# Fitting an antibody Fv to a DUF86 protein

The binder covers a mostly helical surface of a DUF86 domain-containing protein, where aromatic and aliphatic side chains lie alongside charged ones.

Target sequence: MSREYNLYLRDILEAIGRINRYTRGMNYEEFLANDLVQGGVIRNLMVIGEAVKLIPEPLKCEHADISWRKIAGMRDILIHAYFGIHNEII

Starting Fv: VH: EVQLVQSGGGLVKPGGSLRLSCAASGITFSYSIMSWVRQAPGKGLEWVSVIFVGDYINYADSVKGRFTISRDNSKNTLYLQMNSLRAEDTAVYYCARIYFWFFQATYFDYWGQGTLVTVSS VL: DIQMTQSPSSLSASVGDRVTITCRASQSIGNELNWYQQKPGKAPKLLIYAASNLQSGVPSRFSGSGSETEFTLTISSLHPDDFATYYCQQDDSLTSYTFGQGTKVEIK

A model of the two together, with the target as the first chain:
Amino acid sequence: MSREYNLYLRDILEAIGRINRYTRGMNYEEFLANDLVQGGVIRNLMVIGEAVKLIPEPLKCEHADISWRKIAGMRDILIHAYFGIHNEII
Amino acid sequence: EVQLVQSGGGLVKPGGSLRLSCAASGITFSYSIMSWVRQAPGKGLEWVSVIFVGDYINYADSVKGRFTISRDNSKNTLYLQMNSLRAEDTAVYYCARIYFWFFQATYFDYWGQGTLVTVSS
Amino acid sequence: DIQMTQSPSSLSASVGDRVTITCRASQSIGNELNWYQQKPGKAPKLLIYAASNLQSGVPSRFSGSGSETEFTLTISSLHPDDFATYYCQQDDSLTSYTFGQGTKVEIK
Repeated sequence: MSREYNLYLRDILEAIGRINRYTRGMNYEEFLANDLVQGGVIRNLMVIGEAVKLIPEPLKCEHADISWRKIAGMRDILIHAYFGIHNEII
Repeated sequence: EVQLVQSGGGLVKPGGSLRLSCAASGITFSYSIMSWVRQAPGKGLEWVSVIFVGDYINYADSVKGRFTISRDNSKNTLYLQMNSLRAEDTAVYYCARIYFWFFQATYFDYWGQGTLVTVSS
Repeated sequence: DIQMTQSPSSLSASVGDRVTITCRASQSIGNELNWYQQKPGKAPKLLIYAASNLQSGVPSRFSGSGSETEFTLTISSLHPDDFATYYCQQDDSLTSYTFGQGTKVEIK
């Protein structure tokens, strides 16, 4: 059972790593002008948001190095932020 | 140059209402995360509310049900509608922008000049 | 709710002194802590973000350290311009924020 949850933890950590790589060296204005990077970031936030739903609370406590509350906040606003950004660009 | 210019404060009786305004320039307002933070006289900073790009909103427990944050992107203006005001709501109110950079940084980077709200009989 | 407790509430120090301010979170917040300086009649100014990162334009005598629940702001050699109130602030959640109660630094 705990081994299955390690796959979800790995998916979360890999998605965070991808977001960090995609946004490296960018400022806020460059990010807002780059819909390809925005799409990549949103996709990985969705991966994180789905995987987090499958992580039991005791396992989250064991991994205090992960910003679980920030991840939950991003999940709560993810779709609205994406649609807001995308609609204004289009 | 970024500017957040506030207006709308004043003296009001308990149970009354006020609307605070914060006009932004020098930022891309429609993509900005905006917030209200207050400071009672001689006291510390207290977060009040946040509004995100997609209009996701949250409030501090102390103001839920009485305060409403909103924005008008066509006017680059943030609002705080304060209803059912109490003496403990007396404070300088700041509007602020939250800088957000995913998992690396989140902080209040630009602040308005502050607007005093006094709730007194 | 995450509570932030600063210590001391106030202190008096002389120019040139080393000053240390601590901030304790009621729950682990990783490194999701910022420090602000506020002078009377002014809005706060960011000093440190993500526990230890110095904001651009902030003098190098300011430093931050700590993680999880215990955080420290250090001023290595106090300047007259450093007379102010200092606040820690957690950003562990995008949807809510909490400030410490503040630490007033007075020049002796």

Residues are numbered sequentially along each chain. Binder residues carry the label VH or VL, and all others belong to the target. Every structure here is predicted, and every binding outcome is computed from those structures rather than measured. Each variant is compared with its parent, the best design so far, and only improvements are carried forward.

## Across the VH and VL loops

Problem. Comment on whether VH S32D favours or disfavours binding.

Solution. It is predicted to do neither. The serine only grazes Tyr28, and the aspartate finds no lasting partner, so there appears to be little at stake. Elsewhere, VH Gln104 gains a contact with Asn20.

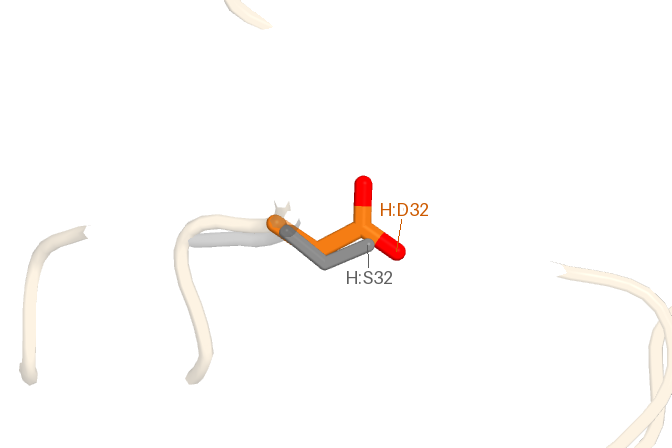
VH S32D, with the old binder overlaid on the new pose, shows the old side chain in gray and the new in orange, while target residues, blue in close-ups, are too distant to appear. In every panel, a dashed line is a polar contact in that particular model; only those that persist from model to model count as bonds in the text.

Problem. Does VH F52Y/Y56G/Y99E with VL S28N make the association less stable?

Solution. Yes, the predicted association is far less stable. In the parent, VH Phe52 rests against Ile77 and VL Ser28 makes a backbone hydrogen bond to Arg69. The variant cannot be placed reliably, so contacts cannot explain the loss.

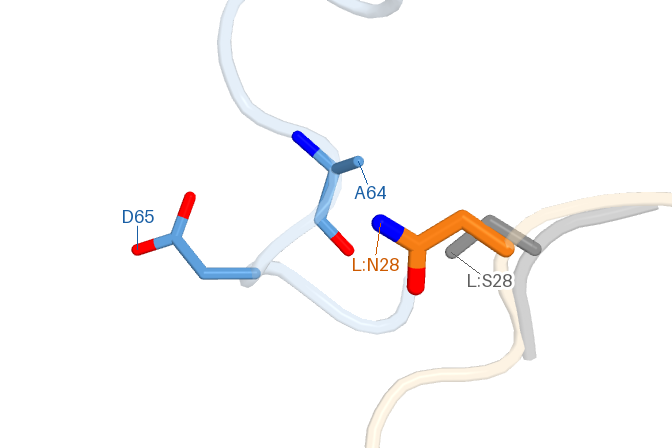
VL S28N near Ala64 and Asp65, with the variant overlaid on the parent's pose.

Problem. In the model, does VH T28K/F103I with VL Q27W/D92W tighten or loosen the complex?

Solution. It greatly loosens the modelled complex. In the parent, VH Thr28 hydrogen-bonds to Glu29, and VH Phe103 nestles among Ile16, Ile19, Ile71 and Met74. VL Gln27 and VL Asp92 hold Arg69 by a hydrogen bond and a salt bridge. Tryptophans probably replace those polar partners poorly, but the new pose is uncertain and no single replacement can be blamed.

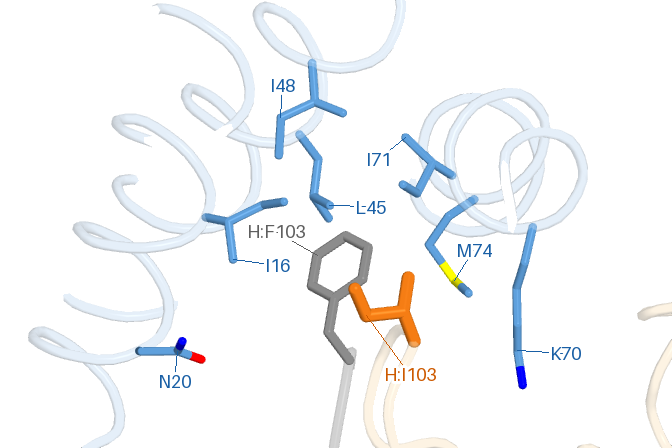
VH F103I among Ile16, Leu45, Ile48, Ile71 and Met74.

Problem. Predict the direction in which VH W101I/F102Y with VL L94V/T95S shifts affinity.

Solution. Downward; predicted affinity drops. The parent's VH Trp101 and VH Phe102 cover the patch around Thr23 and Phe31, while VL Leu94 meets Lys70, Met74 and Ile77. Smaller side chains and an added hydroxyl might disturb this packing, though there is no dependable pose to check.

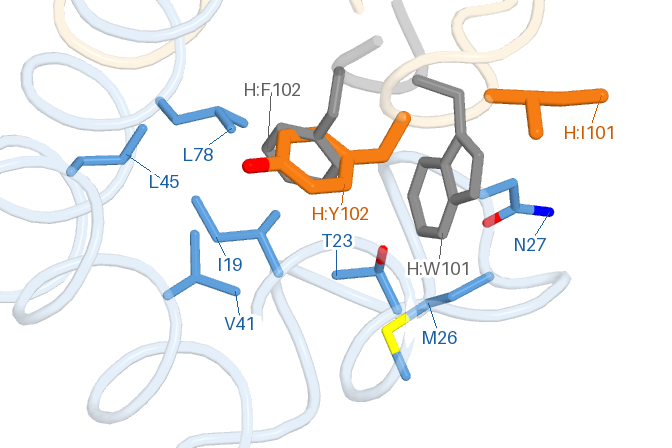
VH W101I/F102Y with Ile19, Thr23, Met26, Asn27 and Val41.

Problem. Does VH T28R give better affinity than the parent has?

Solution. No, computed affinity is about equal. Threonine hydrogen-bonds to Glu29, whereas arginine merely lies against it. Placing opposite charges near each other does not guarantee a salt bridge.

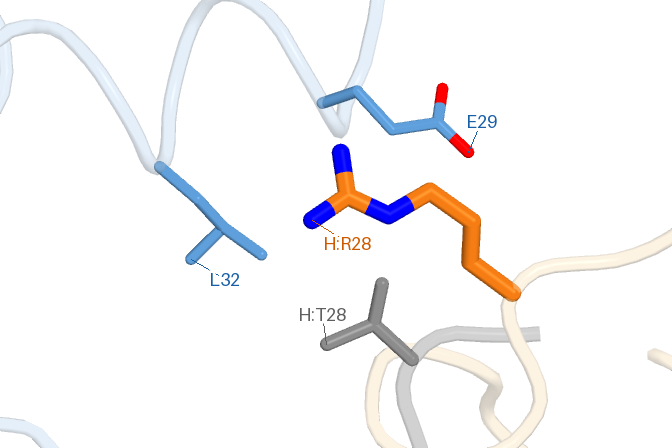
VH T28R beside Glu29 and Leu32.

## Around Ile77 and Leu32

Problem. What is the expected affinity change for the VH F52Y variant?

Solution. An increase is expected, and this variant becomes the parent. Both rings lean on Ile77, and the hydroxyl shows no hydrogen bond to the target. Elsewhere, VL Asp91 gains a salt bridge to Lys70, VH Phe102 trades Ile19 and Val41 for Leu78, and VL Ser28 loses its bond to Arg69. The benefit may therefore come from a resettled interface. This replacement also belonged to an earlier losing combination, which shows how a group can hide a useful member.

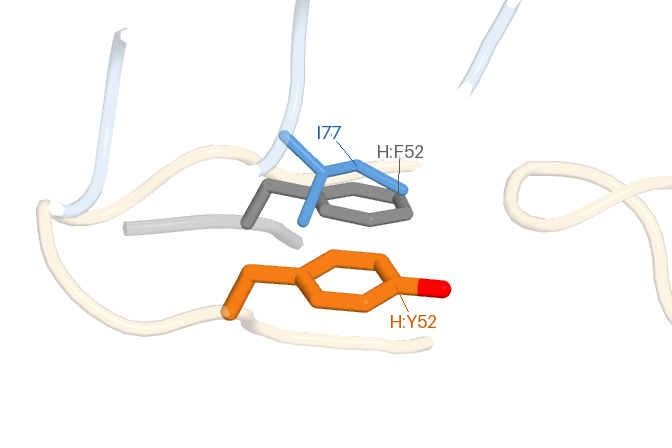
VH F52Y next to Ile77.

Problem. Comment on whether VH Y31E/Y52V/Y56H with VL Q27D favours or disfavours binding.

Solution. It does neither in the prediction. VH Glu31 hydrogen-bonds to Tyr28 in place of the old contact with Leu32, and VL Asp27 turns a hydrogen bond with Arg69 into a salt bridge. VH Val52 and VH His56 keep Ile77, but the histidine gives up Asp76 and His80. Gains and losses may cancel.

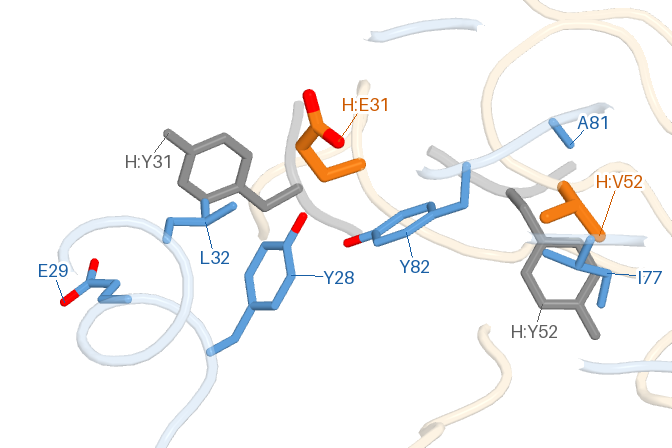
VH Y31E/Y52V with Tyr28, Glu29, Leu32 and Ile77.

Problem. Does VH Y31M make the association less stable?

Solution. No, modelled stability is about the same. Methionine keeps the tyrosine's contact with Leu32, reaches Tyr28 and Ile85, and adds a backbone hydrogen bond to Tyr28. Extra contacts need not mean a better design.

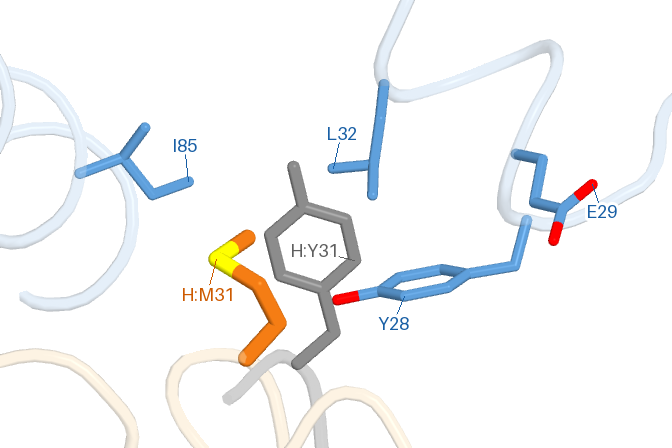
VH Y31M among Tyr28, Glu29, Leu32 and Ile85.

Problem. In the model, does VH Y52V/Y56F with VL S28D/L94R tighten or loosen the complex?

Solution. It loosens the modelled complex. VL Leu94 sits against Lys70, Met74 and Ile77; arginine there loses Ile77 and brings a positive charge close to Lys70, which also loses its hydrogen bond from VH Thr106. Repulsion is plausible but not isolated, since VH Phe56 also leaves Ile77 and VL Asp28 lacks the serine's bond to the Ala64 backbone.

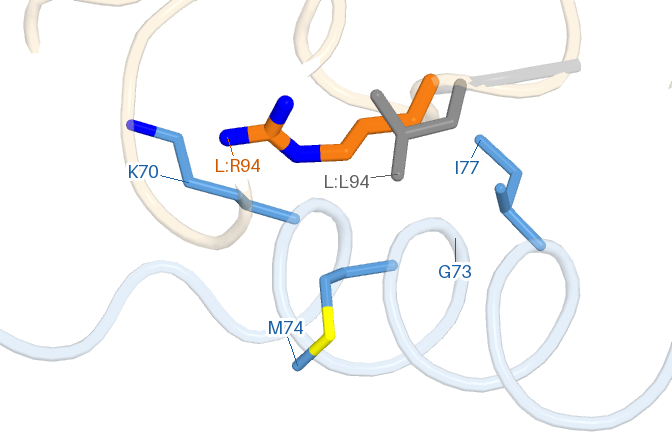
VL L94R with Lys70, Gly73, Met74 and Ile77.

Problem. Predict the direction in which VH Y31L shifts affinity.

Solution. Neither direction; predicted affinity is essentially unchanged. Leucine retains Leu32 and adds Ile85. Together with the methionine result, this suggests that the position needs no aromatic ring.

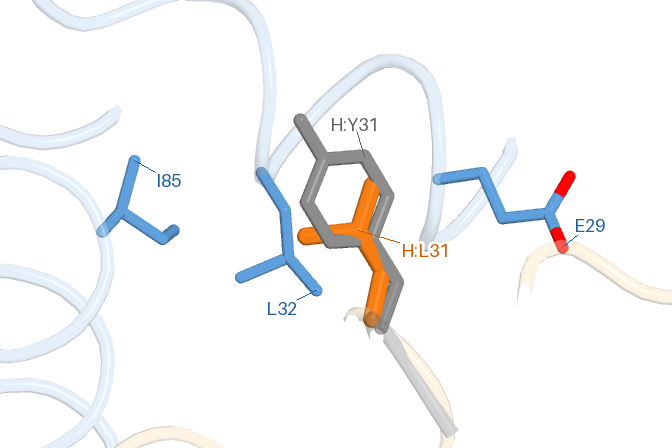
VH Y31L near Glu29, Leu32 and Ile85.

## CDR-H2 and the surface near Ala81

Problem. Does VH V53I give better affinity than the parent has?

Solution. Yes, far better predicted affinity, making this the new parent. Valine touches only Ala81, while isoleucine, one carbon larger, also reaches Tyr28 and Ile85, probably filling nonpolar space more fully. Hydrogen bonds involving backbone also appear between VH Phe100 and Tyr28 and between VH Trp101 and Thr23.

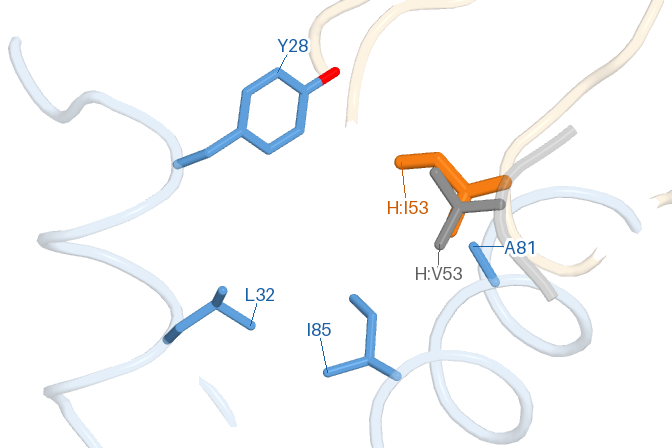
VH V53I among Tyr28, Leu32, Ala81 and Ile85.

Problem. What is the expected affinity change for VH G54T/D55K with VL D92E/S93A?

Solution. A large decrease is expected. VL Asp92 has a salt bridge to Arg69 and a backbone-to-backbone hydrogen bond with Lys70; the longer glutamate keeps the charge but neither bond. VH Thr54 gains Ala81, VH Lys55 finds no stable partner, and VH Phe100 loses Ile77. The broken VL bonds may matter, but the replacements are not tested separately.

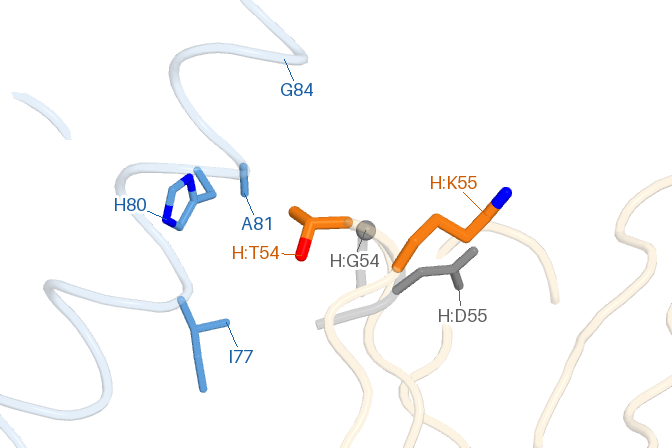
VH G54T/D55K with Ile77, His80, Ala81 and Gly84.

## CDR-H3 and its neighbouring loops

Problem. Comment on whether VH I53V/W101L/F103L with VL D92N favours or disfavours binding.

Solution. It favours predicted binding, and all four replacements pass to the new parent, including the return to VH Val53. That valine keeps Ala81 and Ile85 but releases Tyr28, which VH Ile33 now touches. VH Leu101 only brushes Met26 and Asn27, where tryptophan packed broadly. VH Leu103 keeps Met74 and exchanges the phenylalanine's other partners for Lys70 and Ile71. VL Asn92 holds Arg69 by a hydrogen bond instead of a salt bridge and preserves the backbone bond to Lys70. These contacts do not readily explain the gain, and no one replacement earns the credit.

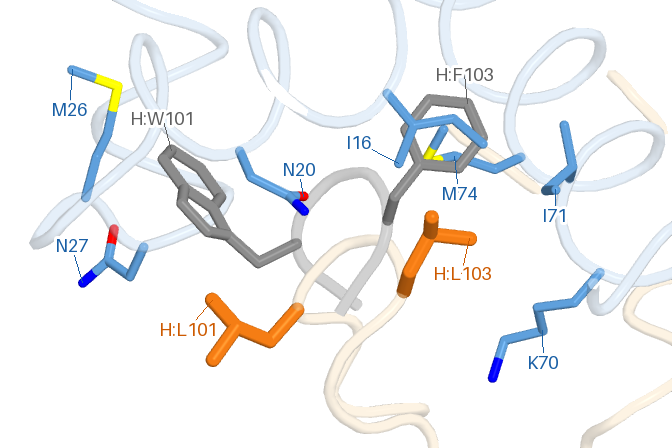
VH W101L/F103L with Met26, Asn27, Lys70, Ile71 and Met74.

Problem. Does VH I33V make the association less stable?

Solution. Yes, the computed association is much less stable. Both side chains touch Tyr28, and elsewhere VL Leu94 loses Gly73. The missing carbon may support local packing, but the contacts leave so large a drop unexplained.

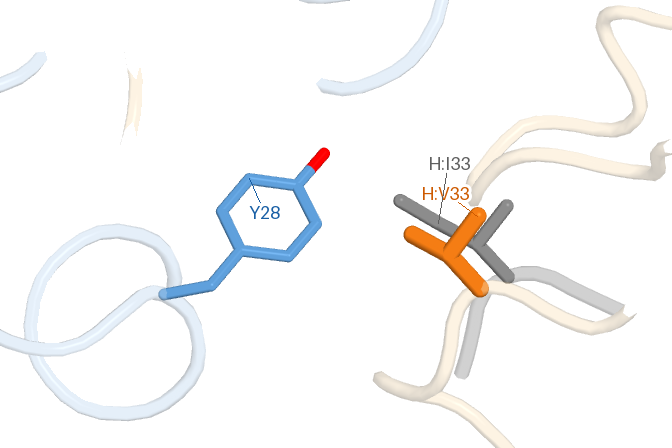
VH I33V beside Tyr28.

Problem. In the model, does VH L103K tighten or loosen the complex?

Solution. The modelled complex loosens. Leucine lies against Lys70, Ile71 and Met74, whereas lysine abandons them for Asn20. A positive charge probably suits neither the nonpolar patch nor neighbouring Lys70. VL Glu32 also loses its hydrogen bond to Ser67.

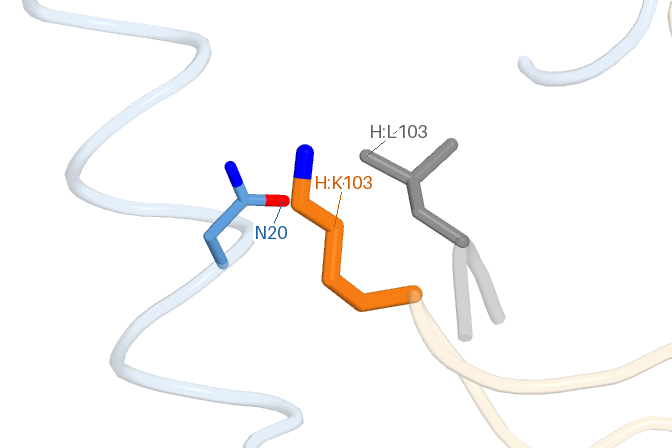
VH L103K near Asn20, with the old binder overlaid on the new pose.

Problem. Predict the direction in which VH Y52K shifts affinity.

Solution. Downward; affinity is predicted to fall. Lysine still reaches Ile77, but VH Tyr56 no longer does. A flexible, charged chain probably covers this nonpolar residue less well than a ring.

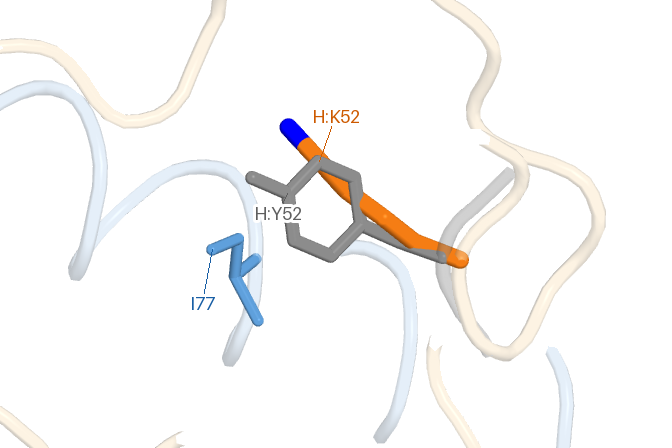
VH Y52K next to Ile77.

## The whole interface

The best design carries VH F52Y/W101L/F103L and VL D92N. Its interface is modelled with confidence, and it is predicted to bind far better than the starting Fv.

Final Fv: VH: EVQLVQSGGGLVKPGGSLRLSCAASGITFSYSIMSWVRQAPGKGLEWVSVIYVGDYINYADSVKGRFTISRDNSKNTLYLQMNSLRAEDTAVYYCARIYFLFLQATYFDYWGQGTLVTVSS VL: DIQMTQSPSSLSASVGDRVTITCRASQSIGNELNWYQQKPGKAPKLLIYAASNLQSGVPSRFSGSGSETEFTLTISSLHPDDFATYYCQQDNSLTSYTFGQGTKVEIK

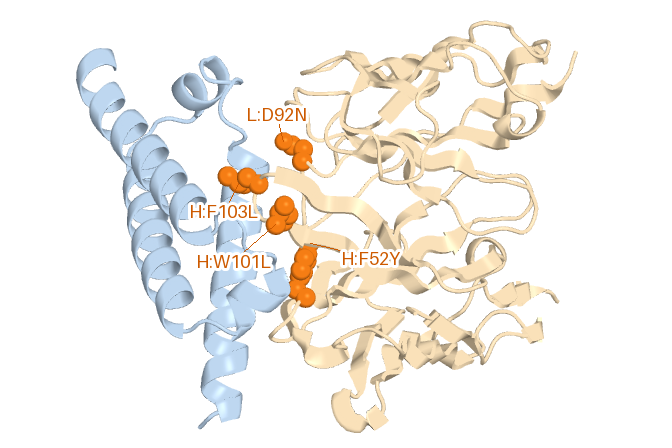
The final complex, with the target pale blue, the binder pale orange and side chains that differ from the start as orange spheres.

The predictions favour largely nonpolar packing from VH. Tyrosine at VH 52 does better against Ile77 than phenylalanine or lysine, and isoleucine at VH 33 does much better against Tyr28 than valine. VH Tyr56 covers Asp76, Ile77 and His80, while VH Phe100 and VH Phe102 share Tyr28 and Leu78. VH 103 suits a hydrophobic residue such as leucine beside Ile71 and Met74. VH 53 suits a branched aliphatic one near Ala81 and Ile85: isoleucine wins in isolation, although the final combination uses valine.

From VL, the predictions favour polar or acidic partners for Ser67, Arg69 and Lys70, supplied at VL 27, 32, 91 and 92, with a nonpolar leucine at VL 94. VH 28, 31 and 32 tolerate the single replacements tried. The clearest things to avoid are lysine at VH 52 or 103 and shortening VH Ile33. Larger side chains at VL 92 and arginine at VL 94 also look unfavourable, though that evidence comes only from combinations.